The target is cold shock protein CspA from Pseudomonadota.

Target sequence: METGTVKFFNAQKGFGFITPDAGGKDLFVHISQVRGGAPLQDNQRVQYQSQQGKKGPEAANVSPV

Starting nanobody, numbered sequentially along its chain: EVQLVESGGGLVQPGGSLTLSCAASGFTFDYTVDAWYRQAPGKKRELVAGITSSGKTYYMDSVKGRFTISRDNAKNSVYLQMNSLRAEDTAVYYCARYNIDLSNPNTIIESWGQGTLVTVSS

Predicted complex (target, then binder):
Amino acid sequence: METGTVKFFNAQKGFGFITPDAGGKDLFVHISQVRGGAPLQDNQRVQYQSQQGKKGPEAANVSPV
Amino acid sequence: EVQLVESGGGLVQPGGSLTLSCAASGFTFDYTVDAWYRQAPGKKRELVAGITSSGKTYYMDSVKGRFTISRDNAKNSVYLQMNSLRAEDTAVYYCARYNIDLSNPNTIIESWGQGTLVTVSS
Repeated sequence: METGTVKFFNAQKGFGFITPDAGGKDLFVHISQVRGGAPLQDNQRVQYQSQQGKKGPEAANVSPV
Repeated sequence: EVQLVESGGGLVQPGGSLTLSCAASGFTFDYTVDAWYRQAPGKKRELVAGITSSGKTYYMDSVKGRFTISRDNAKNSVYLQMNSLRAEDTAVYYCARYNIDLSNPNTIIESWGQGTLVTVSS
């Protein structure tokens, strides 16, 4: 599990981005990947698994730390 | 520019089924998020279901197990299969697409369809 900080999350759109602690590109996060199904909050600390999607990196199994 | 055209709405009895279609055309960035929203009279528009380019899906609690979102990349289309319809599902349904440049995540292009009316009534 990797860790990072939510850059922003738009609840009405159902997605946002995570800034990884390890650096690199921000990771796309869709609400379908948030455990518990609730929207994330801006600046929230999270743990996640990074995945390489067809169109770029995205986060999976995202939960608060 | 992405253009979205919804179809498939109509009048149906409680317990019935409908399939909504959203045909997309035009330019897309690296990543898309497609979604169905609905708006009943006097209510806020709400996110019903979503699907990502990678096939991840989301459903609001009240439609889980009854609605299924899917996409057909060859037809550039998104579908919402609605089963076990209830009176409270009556609304105008809109499809939306968010085109996202994952290299520049501040670049998000939002497109909406015209809406298609679903009426669930005895």

None of these binders has been made or tested; the structures and binding effects are all predictions.

## Step 1: Positions 50, 102 and 108

We begin with the binder edits Gly50His, Leu102Asp and Ile108Phe. Gly50 grazes target His30, Leu102 rests on target Phe28 and Gly56, and Ile108 meets target Phe15. Relative to the running best, our starting design, the trio is predicted to bind far worse. No reliable pose emerges, but putting a carboxylate against an aromatic ring is one plausible cost.

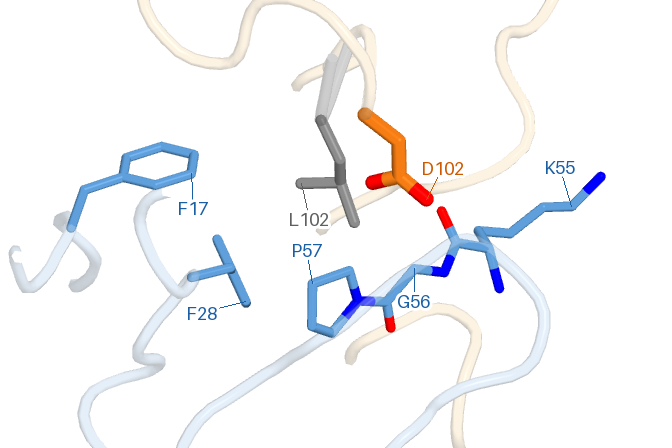
Leu102Asp is overlaid on the earlier pose near target Phe28 and Gly56, with the old side chain gray, the new one orange and target residues blue. The close-ups each come from a single predicted structure, whose polar contacts are dashed; some don't hold up in repeat predictions, and the text doesn't count them.

## Step 2: Positions 52 and 58

Next come Thr52Ile and Tyr58Leu in CDR2, where Thr52 lies against target His30, and Tyr58 against target Ile31 and Ser32. Applied to the running best, they strongly disfavor predicted binding. The binder's placement is uncertain; perhaps purely aliphatic side chains suit this partly polar patch poorly.

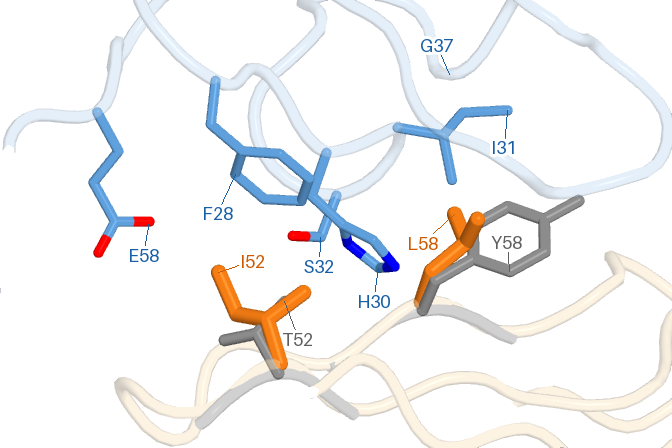
Thr52Ile and Tyr58Leu are overlaid on the earlier pose near target His30, Ile31 and Ser32.

## Step 3: Positions 52 and 105

Thr52Tyr revisits the neighbor of target His30, while Pro105Tyr replaces a CDR3 contact with target Phe17. Assuming the binder acquires both, we expect a far less stable complex. There is no dependable structure to inspect, though two large rings may crowd sites that held compact residues.

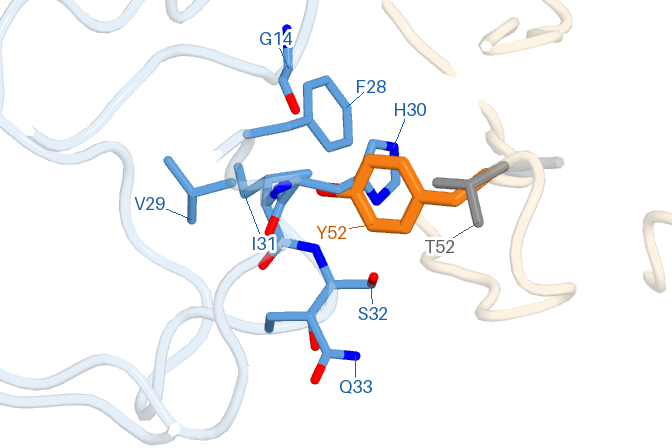
Thr52Tyr is overlaid on the earlier pose near target Phe28 and His30.

## Step 4: Positions 31, 50 and 56

Now consider Tyr31Phe, Gly50Ile and Lys56Tyr. Tyr31, in CDR1, touches target Phe28, Lys55 and Glu58, hydrogen bonding to the last. Gly50 skims target His30, and Lys56 leans on target Gln33. Engineered into the running best, these edits loosen predicted binding. The pose is unresolved, but phenylalanine lacks tyrosine's hydrogen-bonding hydroxyl, which may contribute.

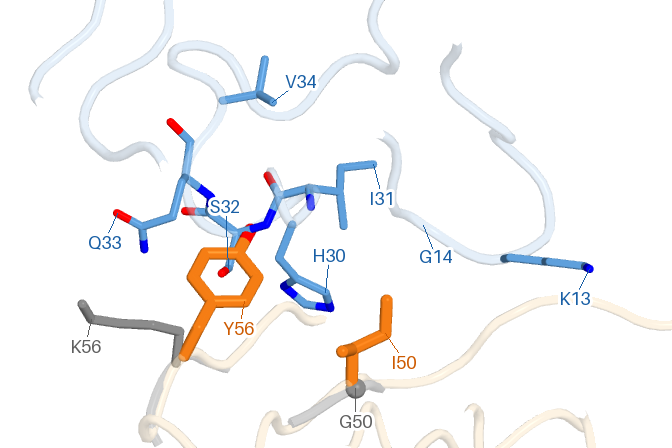
Lys56Tyr and Gly50Ile are overlaid on the earlier pose near target His30 and Gln33.

## Step 5: Positions 56 and 58

Lys56Asp and Tyr58Phe alter the residues facing the target's short helix of Ile31, Ser32 and Gln33. With this pair, the modelled association seems to deteriorate sharply. Without a trustworthy pose, we cannot say whether the reversed charge or the missing hydroxyl matters more. The starting design remains the running best.

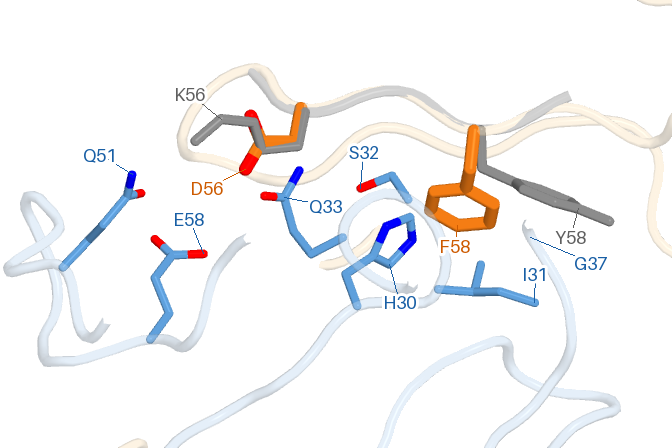
Lys56Asp and Tyr58Phe are overlaid on the earlier pose near target Ile31, Ser32 and Gln33.

## Step 6: Positions 56 and 106

Lys56Asn shortens the side chain resting on target Gln33, and Asn106Asp changes one that just reaches target Lys7. For this pair, the prediction is that binding improves, so both edits carry forward.

Asn56 only brushes target His30, Ser32, Gln33 and Glu58, Asp106 stays marginal, and binder Val33 loses target His30. These contacts don't explain the gain, although a more negative binder might suit the target's nearby lysines.

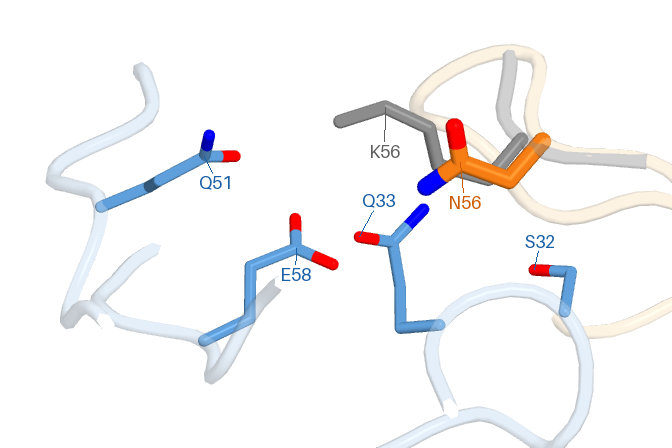
Lys56Asn appears with target Ser32, Gln33 and Glu58.

## Step 7: Positions 32, 102 and 103

Here we have Thr32Val, Leu102Trp and Ser103Asp. Thr32 has no steady target partner, Leu102 sits on target Phe28 and Gly56, and Ser103 grazes target Lys25. Relative to the running best, this variant is predicted to bind better, and we keep all three edits.

Trp102 retains leucine's partners, adds target Phe17, Lys55 and Pro57, and hydrogen bonds to the Pro57 backbone. Asp103 forms a salt bridge with target Lys25, while Val32 stays out of steady contact. Elsewhere, binder Asp30 pairs with the charge of target Lys55, Val33 regains target His30, and Pro105 reaches target Phe8. The broad indole and the paired charges probably both help, but neither is isolated.

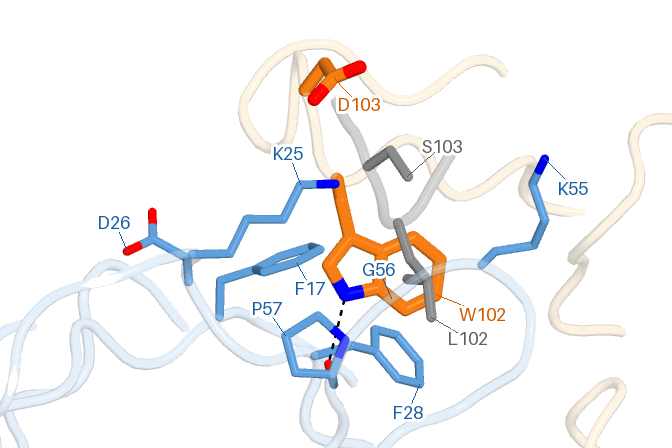
Leu102Trp and Ser103Asp appear with target Phe17, Lys25, Phe28 and Pro57.

## Step 8: Positions 56 and 100

Asn56Thr changes a light contact around the target's helix, and Ile100Leu reshapes a residue nestled among target Phe15, Phe17 and Phe28. Applied to the running best, the pair heavily disfavors computed binding. Thr56 hydrogen bonds to target Ser32, but Leu100 misses target Phe17, and binder Ser54 loses its bond to target Glu58. Isoleucine's branching may fit these rings better.

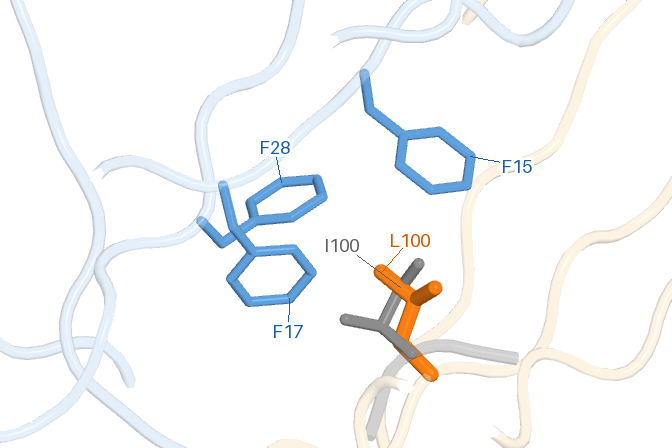
Ile100Leu is shown among target Phe15, Phe17 and Phe28.

## Step 9: Positions 102, 103 and 110

Take Trp102Arg, Asp103Tyr and Glu110Trp. Trp102 spans the target's aromatic face and neighboring loop, while Asp103 and Glu110 form salt bridges with target Lys25 and Lys13, respectively. Assuming the binder acquires these edits, the predicted complex will be much less stable. No pose is convincing, but removing acids and adding arginine likely clashes with the target's positive charges.

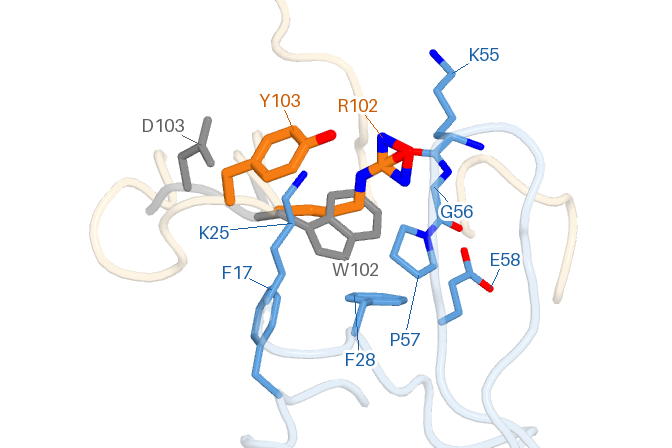
Trp102Arg and Asp103Tyr appear with target Lys25, Phe28 and Lys55.

## Step 10: Positions 54, 101 and 105

Now come Ser54Gly, Asp101Asn and Pro105Asp. Ser54 hydrogen bonds to target Glu58, Asp101 skims target Phe17, and Pro105 rests on target Phe8 and Phe17. Engineered into the running best, they greatly loosen modelled binding.

Gly54 and Asn101 make no steady contact. Asp105 gains a salt bridge with target Lys7 but sits close to target Asp26. That repulsion and the lost hydrogen bond may outweigh the new bridge.

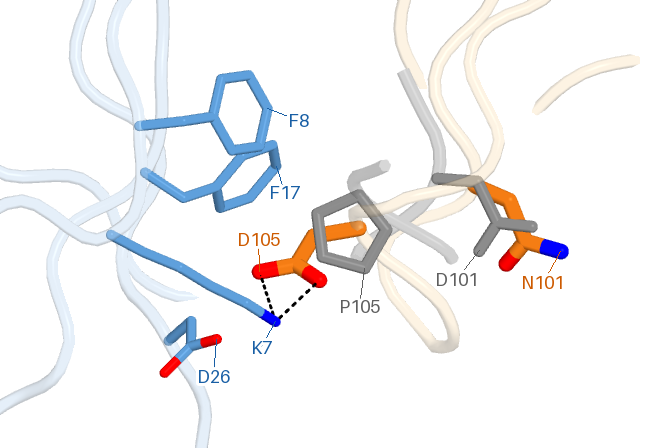
Pro105Asp and Asp101Asn appear with target Lys7, Phe17 and Asp26.

## Step 11: Positions 31 and 98

Tyr31Asn replaces the ring touching target Phe28, Lys55 and Glu58, and Tyr98Asp replaces the one against target Lys13 and Phe15. With both, the predicted association seems to deteriorate severely.

Asp98 keeps its partners and adds a salt bridge to target Lys13. Asn31 retains only target Lys55, whose salt bridge with binder Asp30 disappears. The shrunken CDR1 contact looks the likelier cause.

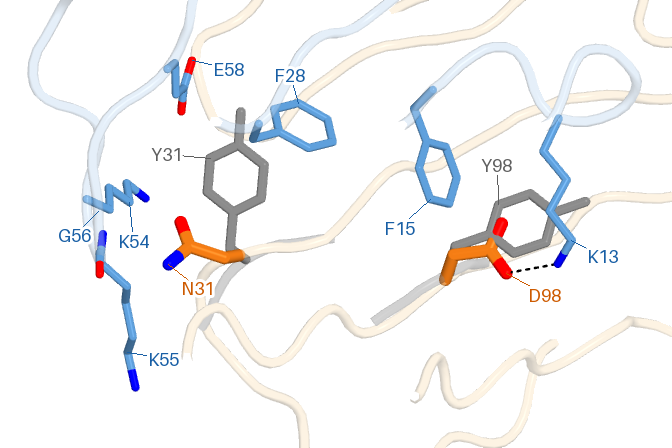
Tyr31Asn and Tyr98Asp appear with target Lys13, Phe15, Phe28 and Glu58.

## Step 12: Positions 31 and 58

Tyr31Leu again replaces the tyrosine bonded to target Glu58, while Tyr58Trp enlarges the ring on target Ile31. The computed consequence is that binding worsens. Trp58 adds target Ser32, but Leu31 holds only target Phe28, which binder Ile100 now misses. Hydrophobic contact alone may not replace tyrosine's reach and hydrogen bond.

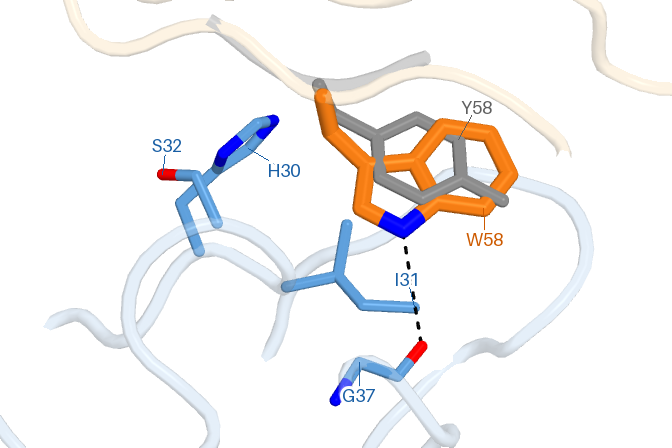
Tyr58Trp is shown beside target Ile31 and Ser32.

## Step 13: Positions 52, 57 and 102

Next are Thr52Ser, Thr57Tyr and Trp102Gln. Thr52 meets target His30, Thr57 grazes target Ser32, and Trp102 covers target Phe17, Phe28 and Lys55 through Pro57. Relative to the running best, we expect this variant to bind worse.

Ser52 and Tyr57 keep the old contacts. Gln102 touches target Lys25 and Pro57 and bonds to the backbone of target Asp26, but leaves both phenylalanines. Losing that aromatic packing is a likely cost.

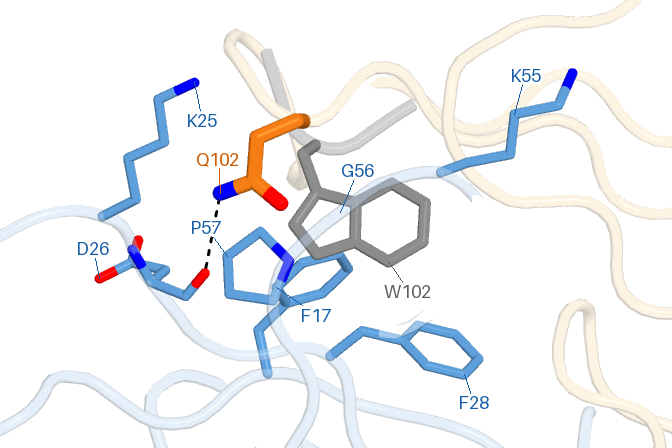
Trp102Gln appears with target Phe17, Lys25, Asp26 and Phe28.

## Step 14: Positions 54 and 98

Ser54Arg lengthens a hydrogen-bond partner of target Glu58, and Tyr98Thr shortens the residue on target Lys13 and Phe15. Applied to the running best, they strongly disfavor predicted binding.

Arg54 bonds to target Gln51 instead, and Thr98 keeps only target Phe15. Binder Tyr31 loses its hydrogen bond and much of its packing, suggesting that the disturbance spreads to CDR1.

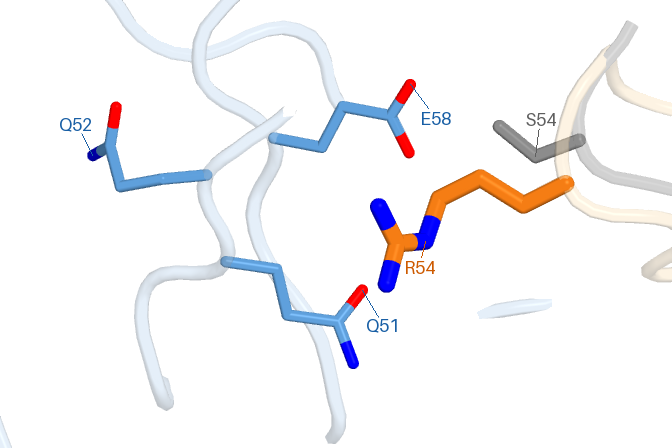
Ser54Arg is shown near target Gln51 and Glu58.

## Step 15: Positions 98 and 100

Tyr98Phe removes a hydroxyl beside target Lys13 and Phe15, and Ile100Asn changes the residue among target Phe15, Phe17 and Phe28. Assuming the binder acquires both, the modelled complex will be far less stable. We get no reliable geometry, but a polar amide is probably a poor match for those rings.

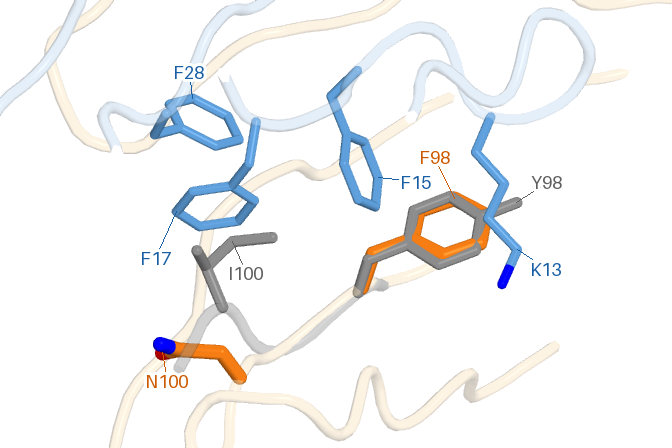
Ile100Asn and Tyr98Phe are overlaid on the earlier pose near target Lys13, Phe15, Phe17 and Phe28.

## Step 16: Positions 56 and 98

Asn56Thr returns, now with Tyr98His. Asn56 brushes target His30, Ser32 and Gln33, and Tyr98 lies on target Lys13 and Phe15. Engineered into the running best, the pair greatly loosens predicted binding.

His98 keeps both partners, and Thr56 makes only glancing contact. As in step 8, binder Ser54 loses its bond to target Glu58, which casts suspicion on the shared threonine without isolating it.

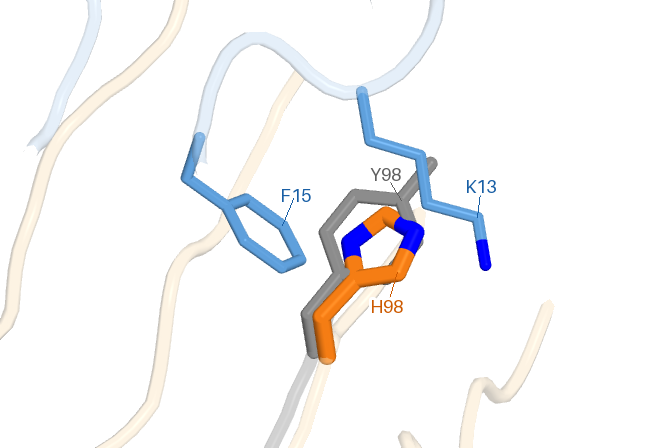
Tyr98His is shown beside target Lys13 and Phe15.

## Step 17: Positions 57 and 98

Thr57Ile alters a faint contact with target Ser32, and Tyr98Asp again replaces the ring on target Lys13 and Phe15. With these edits, the computed association seems to improve, and both carry forward.

Ile57 stays peripheral, while Asp98 keeps its packing and forms a salt bridge with target Lys13. That bridge may outweigh losses elsewhere, including binder Tyr37's bond to the backbone of target Gln12. The result also points toward Tyr31Asn as the trouble in step 11.

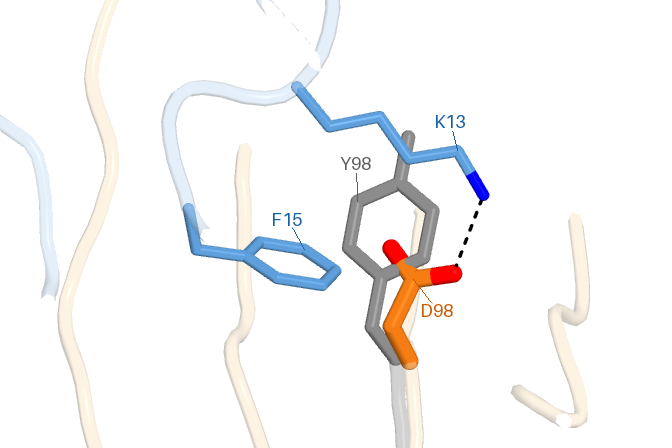
Tyr98Asp is shown beside target Lys13 and Phe15.

## Step 18: Positions 31 and 105

Tyr31Gln replaces the ring against target Phe28, Lys55 and Glu58, and Pro105Trp enlarges the residue on target Phe17. The predicted consequence is that binding worsens greatly.

Gln31 preserves the hydrogen bond to target Glu58 but none of the packing. Trp105 touches target Lys7, Phe17 and Asp26, bonding to the last. Those additions apparently cannot repay the loss of tyrosine's ring, proline's rigidity, or both.

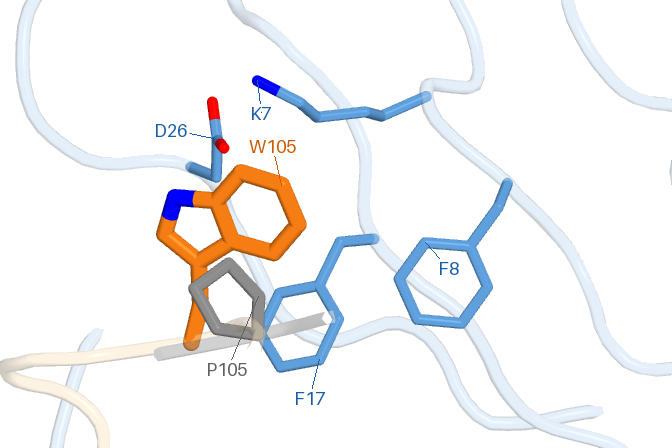
Pro105Trp appears with target Lys7, Phe17 and Asp26.

## Step 19: Positions 56, 57 and 108

Consider Asn56Lys, Ile57Asn and Ile108Met. Asn56 now hydrogen bonds to target Gln33, Ile57 skims target Ser32, and Ile108 rests on target Phe15. Relative to the running best, this trio is predicted to bind far worse. No clear pose emerges, so losing asparagine's bond or isoleucine's fit on the ring remains only a possible explanation.

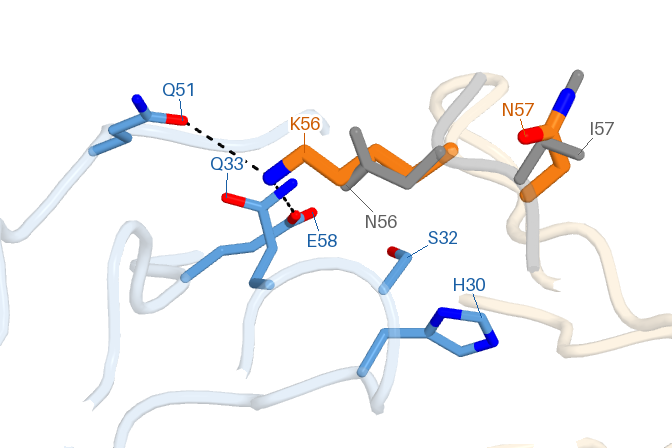
Asn56Lys and Ile57Asn are overlaid on the earlier pose near target Ser32 and Gln33.

## What this target wants

The overall best comes from step 17 and is predicted to bind far better than the start, with a confidently modelled interface. It carries Thr32Val, Lys56Asn, Thr57Ile, Tyr98Asp, Leu102Trp, Ser103Asp and Asn106Asp.

Final sequence: EVQLVESGGGLVQPGGSLTLSCAASGFTFDYVVDAWYRQAPGKKRELVAGITSSGNIYYMDSVKGRFTISRDNAKNSVYLQMNSLRAEDTAVYYCARDNIDWDNPDTIIESWGQGTLVTVSS

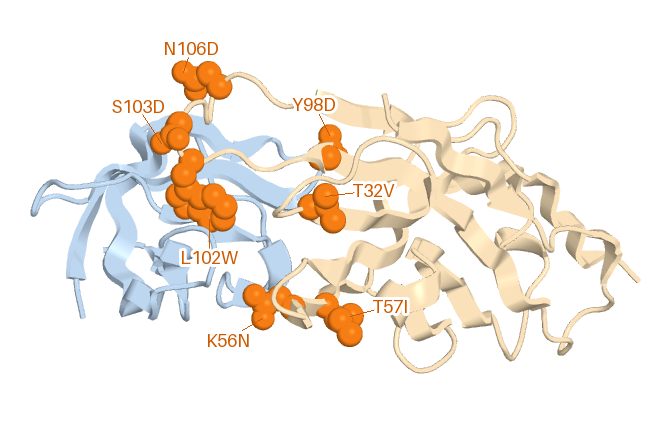
The whole final complex shows the target in pale blue and the binder in pale orange, with side chains that differ from the start as orange spheres.

The predictions favor a binder that covers the target's aromatic face, Phe15, Phe17 and Phe28, with well-fitted hydrophobic side chains. Binder Ile100 and Trp102 are central, supported by Val33, Pro105 and Ile108. Binder position 31 favors tyrosine, which offers both a ring for packing and a hydrogen bond to target Glu58.

Around that core, they favor acids at binder positions 98, 103 and 110, facing target Lys13 and Lys25. In CDR2, they favor the small polar Thr52, Ser54 and Asn56, with Tyr58 against target Ile31.

Because the edits come in groups, each warning is an inference. Still, the predictions argue against removing the binder's rings at 31 and 102, putting a polar residue at 100, adding bulk at 52, 54 or 105, using threonine at 56, or placing an acid beside target Asp26.